Biochemist: The target is an ASCH domain-containing protein from Streptomyces: MTAAEPREVRGLTVRQPHAACIAYAGKTIENRVQPWSYRGTILIHAGASIDKAAKKHPPMAAVVRGLQLEQRAVIAVARIADCHADDGECTPWSLPGYNHFVLDDVTALHLPVPHQEGQLGLWFPPAELVARVRLQLDDDTAVRLLGQEA

The starting binder is a nanobody, numbered sequentially along its chain: QVQLQESGGGLVQAGGSLRLSCTTSGFPRRIGVISWFRQAPGEEREFVGAISSLLGTTDYADSVKGRFTISRDNAKNTFYLQMNSLKTEDTAVYYCAKVYLFYITRSASTYKYWGQGTQVTVSS

Structure prediction before any mutation:
Amino acid sequence: MTAAEPREVRGLTVRQPHAACIAYAGKTIENRVQPWSYRGTILIHAGASIDKAAKKHPPMAAVVRGLQLEQRAVIAVARIADCHADDGECTPWSLPGYNHFVLDDVTALHLPVPHQEGQLGLWFPPAELVARVRLQLDDDTAVRLLGQEA
Amino acid sequence: QVQLQESGGGLVQAGGSLRLSCTTSGFPRRIGVISWFRQAPGEEREFVGAISSLLGTTDYADSVKGRFTISRDNAKNTFYLQMNSLKTEDTAVYYCAKVYLFYITRSASTYKYWGQGTQVTVSS
Repeated sequence: MTAAEPREVRGLTVRQPHAACIAYAGKTIENRVQPWSYRGTILIHAGASIDKAAKKHPPMAAVVRGLQLEQRAVIAVARIADCHADDGECTPWSLPGYNHFVLDDVTALHLPVPHQEGQLGLWFPPAELVARVRLQLDDDTAVRLLGQEA
Repeated sequence: QVQLQESGGGLVQAGGSLRLSCTTSGFPRRIGVISWFRQAPGEEREFVGAISSLLGTTDYADSVKGRFTISRDNAKNTFYLQMNSLKTEDTAVYYCAKVYLFYITRSASTYKYWGQGTQVTVSS
């Protein structure tokens, strides 16, 4: 899978309100059952579904009341910086018994980029999706996270 | 096409007051933080203060707290920095900046949209 490409980018589909919390509210931990070895840029894709229980969690409740939650769209880009199994010492966003993916360099898009279908796990975004996302970022962020255009 | 435009800078004596304006246009979404930063020659940009557009909450650097006040006029898409009791160390180029976040951050690198700046000079 590790064939050399100009820029490695993955998509990650996240249920709302978690996607908005990542994009706008400082949520730097994504909790998943499976560990991943990938480190690098991800597109934060807000999926079709809502995690109703999460809407009542105090940090997320404030975000939900303040925002119209985007669905079926890429709303931010980020970098997976680290992954570690739950050790009980992370952030208010961390859940016990999960792998904690540490996100940094999170940048919300100027306008969300529609993308109808999510996928489980890390997925390979079409080149056209990445190009549309690049247009919604400032130049410095686009170069840093997506690389130079071919 | 997004734009932030500062105005209101100038020369003022120490102890005086100025009000800076930051007019925004072309931002299709309401979420965001508007910040004021300043930069003296040879120094890094320094956080001055910020307001969350949706929450209305504010934050100020310790060096200006009690002297500077941020306010807004949503009808005019304009944010103001009222600067009172000015000191010579307040001399700098003042910038307004915006980022699509729900919470205020003091780090200049998080702000993605910047104005051109307006010079404030405080004389002895």

Where do they meet?

Structural biologist: The binder's CDR1 and CDR3 loops cover target Y24 and L67, the stretch around H110, and the area near D138. All structures and outcomes here are computed predictions, untested by experiment.

Biochemist: Call the best design so far the template. Binder Y103, in CDR3, rests on target A25 and G26. Does the Y103D mutant bind more tightly?

Structural biologist: No; predicted binding is far weaker. No reliable pose emerges. Perhaps a short, charged side chain cannot replace the ring covering that loop.

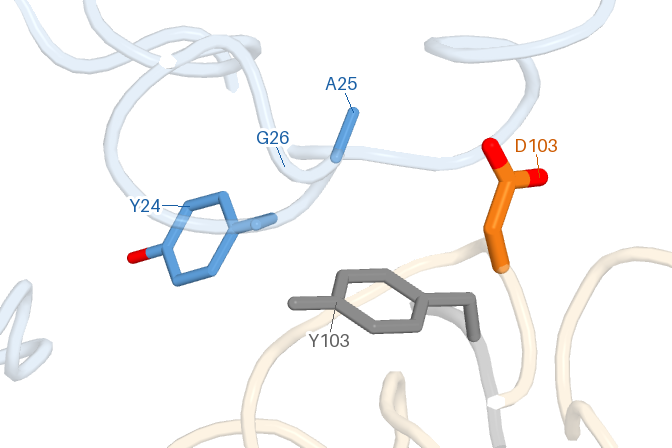
Y103D near target Y24, A25 and G26, with the old side chain gray, the new orange and target residues blue. Throughout, dashed lines are the polar contacts of just the one model drawn; the text goes by what most predictions agree on, which may be fewer bonds.

Biochemist: Binder F102 touches target Y24 and A62, with a backbone-to-backbone hydrogen bond to Y24. Any benefit from F102I?

Structural biologist: Yes, a large predicted benefit, and this becomes the template. Isoleucine keeps both Y24 interactions and trades A62 for target V63 and L67. Its compact, branched shape probably fits this hydrophobic patch better.

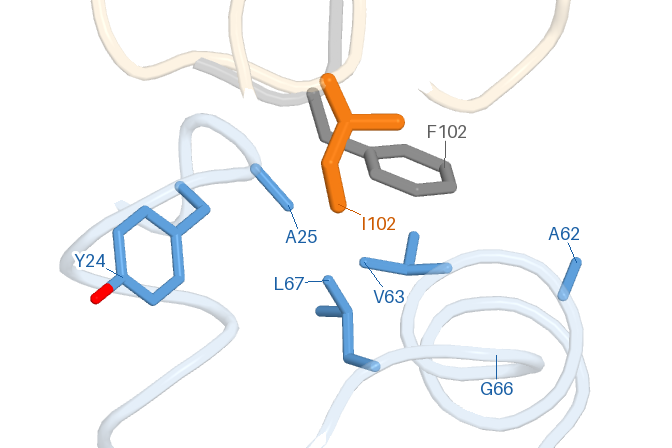
F102I with target Y24, A62, V63 and L67.

Biochemist: Binder Y113, in CDR3, lies against target H110 and D138. Would Y113E strengthen binding?

Structural biologist: No, it is expected to weaken instead. Glutamate hydrogen-bonds to H110 but leaves D138, possibly because the two acids repel.

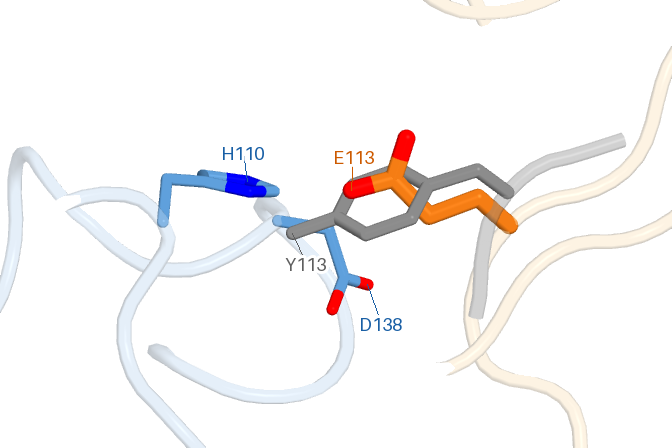
Y113E with target H110 and D138.

Biochemist: Binder F27, in CDR1, has no consistent target contact. Does F27S bind more tightly than the template?

Structural biologist: Yes, modelled binding is tighter, so F27S joins F102I in the template. Serine touches target L111, while binder P28 leaves target H110 and L111. Removing the bulky ring may let the loop settle differently.

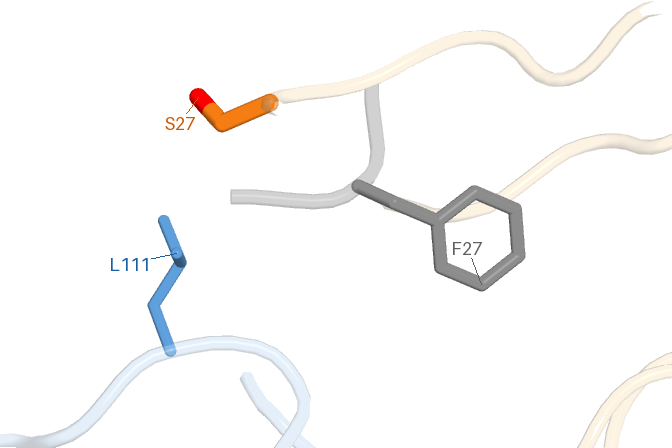
F27S near target L111, with the old binder laid onto the new pose.

Biochemist: Binder Y100, in CDR3, contacts target L109 and H110 and hydrogen-bonds to the histidine. Any gain from Y100F?

Structural biologist: None. It's a large predicted liability. The ring still meets H110, but the hydrogen bond and L109 contact disappear. The hydroxyl seems important, and new hydrogen bonds elsewhere don't compensate.

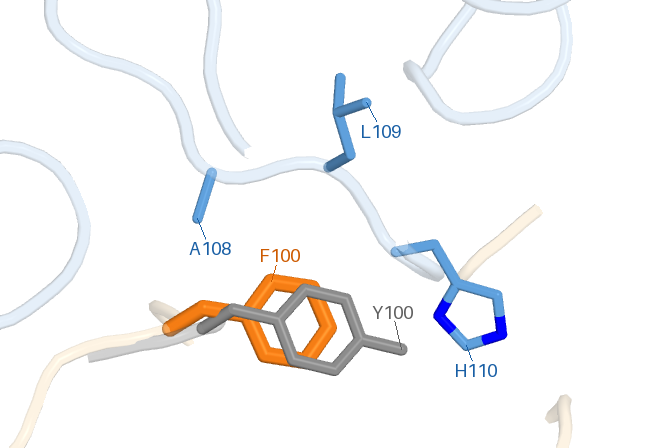
Y100F with target A108, L109 and H110.

Biochemist: Binder P28 now makes no lasting target contact. Would binding get stronger with P28R?

Structural biologist: No, predicted binding stays about the same, and the template keeps proline. Arginine finds no stable partner either, which probably explains the tolerance.

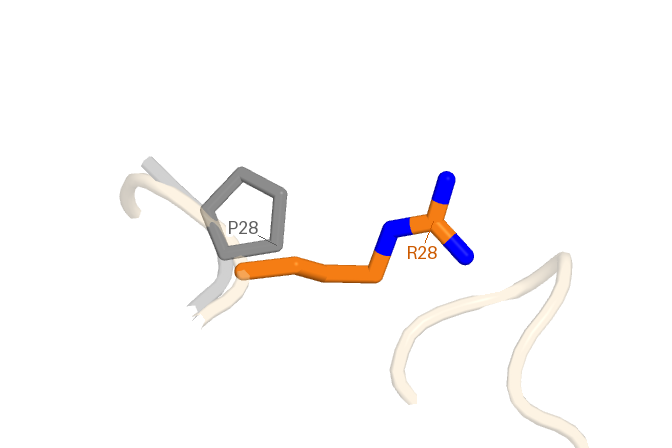
P28R, with no target residue close enough to draw.

Biochemist: Back to binder Y100, against target L109 and H110. Does Y100Q bind more tightly?

Structural biologist: No; computed binding is much weaker, with no dependable pose. Glutamine can form hydrogen bonds and phenylalanine has a ring, but this position apparently needs tyrosine's combination.

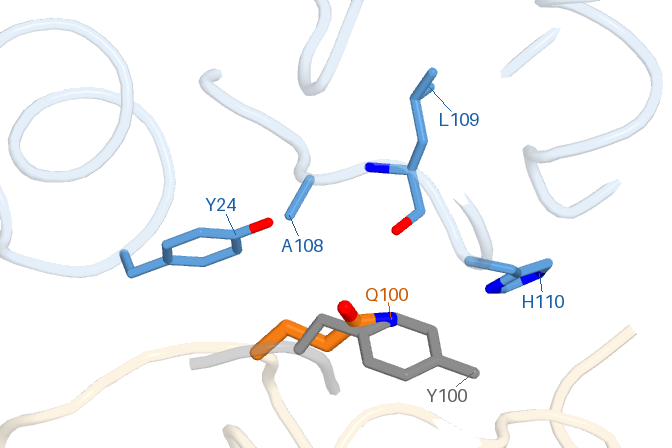
Y100Q with target Y24, A108, L109 and H110.

Biochemist: Binder R30, in CDR1, only grazes target G66. Any benefit from R30N?

Structural biologist: No benefit and no harm are predicted, so arginine stays. Asparagine has no regular contact, suggesting this side chain contributes little. Binder G26 gains a backbone hydrogen bond to target H110, without evident effect.

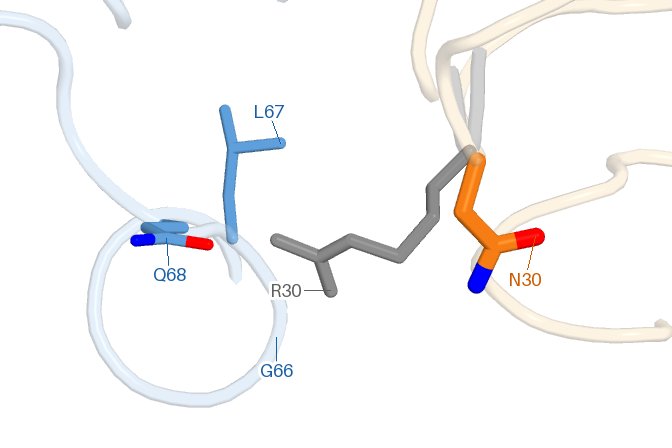
R30N with target G66, L67 and Q68.

Biochemist: In the current template, binder I102 leans on target Y24 and keeps their backbone bond. Would I102T strengthen binding?

Structural biologist: No, the prediction is that it weakens. Threonine retains those interactions, adds a hydrogen bond to Y24's backbone and touches target L67. The contacts don't explain the loss, though burying a polar hydroxyl may cost more than it returns.

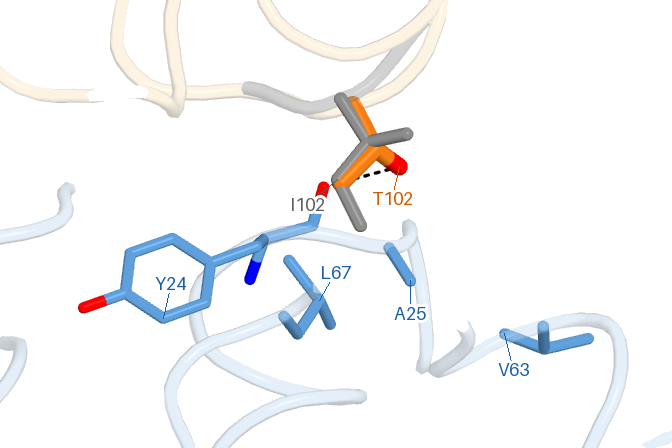
I102T with target Y24, V63 and L67.

Biochemist: Binder K112, in CDR3, sits against target T107 and D138, near the similarly charged R144. Does K112M bind more tightly?

Structural biologist: No; binding is predicted to be far weaker. Methionine keeps both contacts and adds target L137, but binder V2 loses its packing against target H110, as does binder Y113 against D138. Lysine's charge may be useful beside that aspartate despite R144.

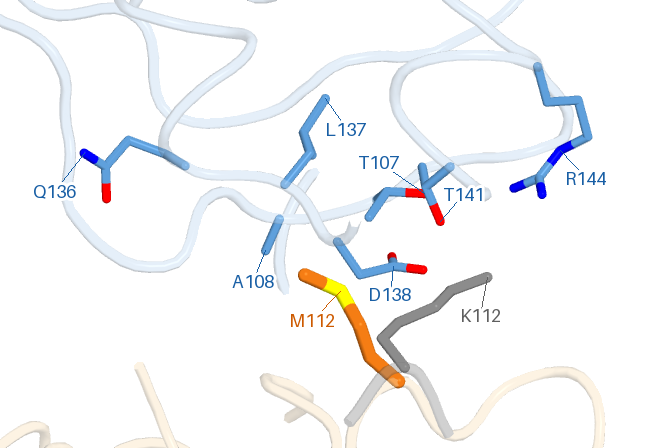
K112M with target T107, L137, D138 and R144.

Biochemist: Binder L54, in CDR2, just brushes target L67. Does L54D offer anything?

Structural biologist: Nothing. It's a major liability for modelled binding, and no convincing pose emerges. So faint a contact hardly explains that, though a charge may be unwelcome near the hydrophobic patch.

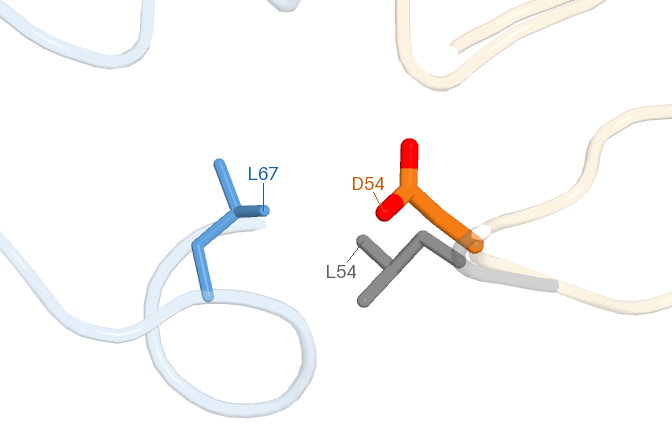
L54D beside target L67.

Biochemist: Binder Y113 now rests on target D138 and hydrogen-bonds to its backbone. Would binding get stronger with Y113F?

Structural biologist: No, it is expected to weaken greatly. Phenylalanine holds no steady contact, and binder V2 and K112 lose target H110 and D138, respectively. The hydroxyl probably anchors this side of the interface.

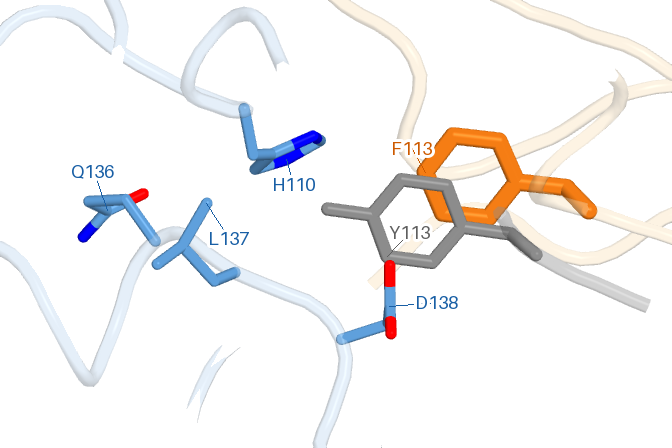
Y113F with target H110, L137 and D138.

Biochemist: Does Y113S, replacing that same partner of target D138 while keeping a hydroxyl, bind more tightly?

Structural biologist: No; predicted binding is much weaker. Serine hydrogen-bonds to D138, but the backbone bond and packing are gone, while binder K112 trades D138 for a salt bridge with target D105. The hydroxyl seemingly needs the ring to place it.

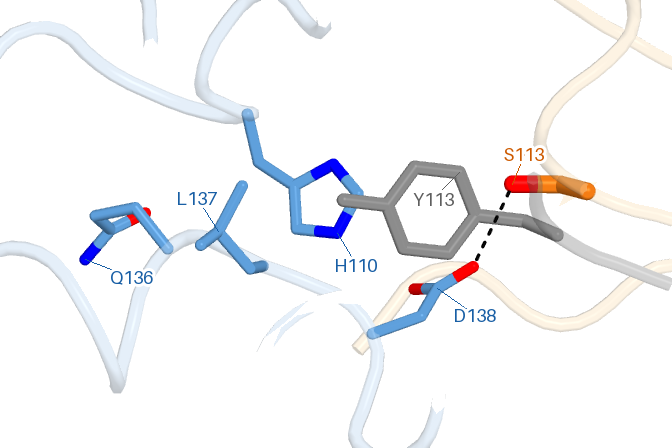
Y113S with target H110, L137 and D138.

Biochemist: Any benefit from Y113D, again in place of the tyrosine bonded to target D138?

Structural biologist: None. The computed penalty is large. Aspartate scarcely reaches D138, and probably combines poor reach with charge repulsion.

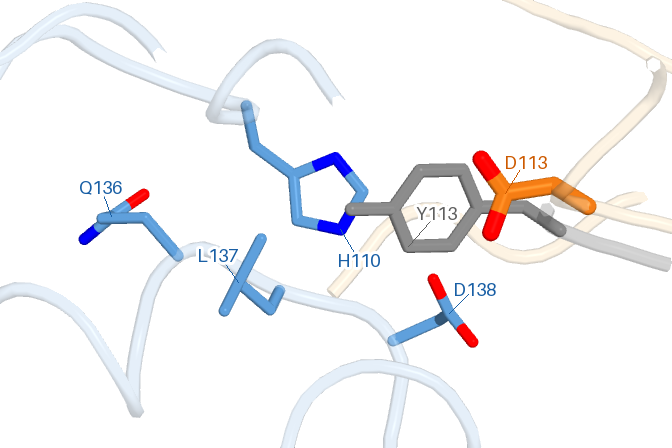
Y113D with target H110, L137 and D138.

Biochemist: If the binder carried I102Y, where isoleucine meets target Y24, would binding strengthen?

Structural biologist: No, it is predicted to weaken sharply. Tyrosine keeps the Y24 interactions, touches target V63 and hydrogen-bonds to the backbone of target A62. Those contacts don't account for the drop, but phenylalanine also trails isoleucine, suggesting that rings fit poorly.

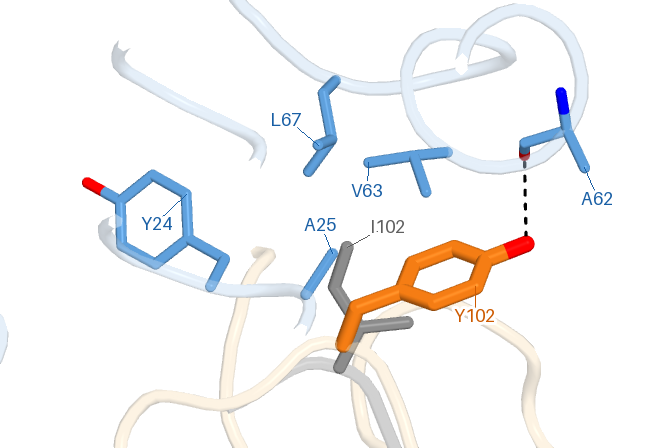
I102Y with target Y24, A62 and V63.

Biochemist: And I102W, at that same contact with target Y24? Does it bind more tightly than the template?

Structural biologist: No; modelled binding is far weaker. There is no trustworthy pose to inspect, but tryptophan is plausibly too bulky.

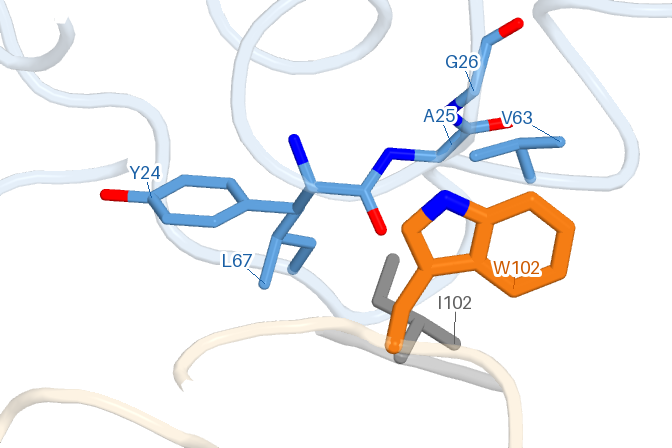
I102W laid onto the earlier design's pose, with target Y24, V63 and L67.

Biochemist: Which design comes out best?

Structural biologist: F102I+F27S, predicted to bind far better than the start, with moderate confidence in its interface: QVQLQESGGGLVQAGGSLRLSCTTSGSPRRIGVISWFRQAPGEEREFVGAISSLLGTTDYADSVKGRFTISRDNAKNTFYLQMNSLKTEDTAVYYCAKVYLIYITRSASTYKYWGQGTQVTVSS

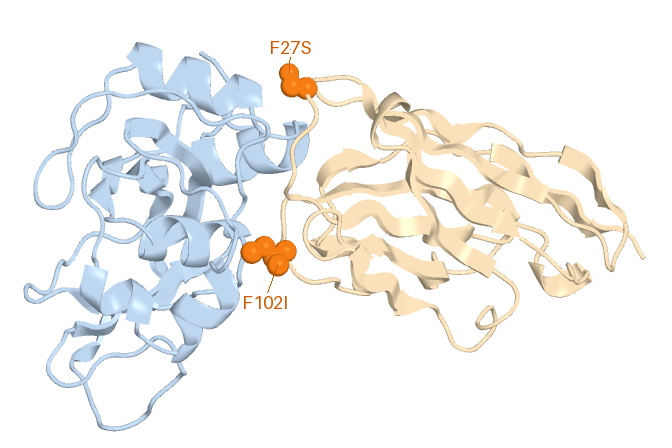
The final complex, target pale blue and binder pale orange, with the F27S and F102I side chains as orange spheres.

Biochemist: So what does this target want from a binder?

Structural biologist: Around target Y24, the predictions favor hydrophobic packing. Binder I31 and L101 lie there, and position 102 does best with compact, nonpolar isoleucine, alongside Y103 covering target A25. They favor tyrosine at binder positions 100 and 113, using ring and hydroxyl against target H110 and D138, and lysine over methionine at 112.

In CDR1, they prefer small serine to phenylalanine at 27 and tolerate the changes tried at 28 and 30. Binder R29 forms a salt bridge with target E70 and hydrogen bonds nearby, though no mutant probes it. The predictions argue against acids at binder positions 54, 103 and 113, against threonine or aromatic rings at 102, and against stripping either anchoring tyrosine of its ring or hydroxyl.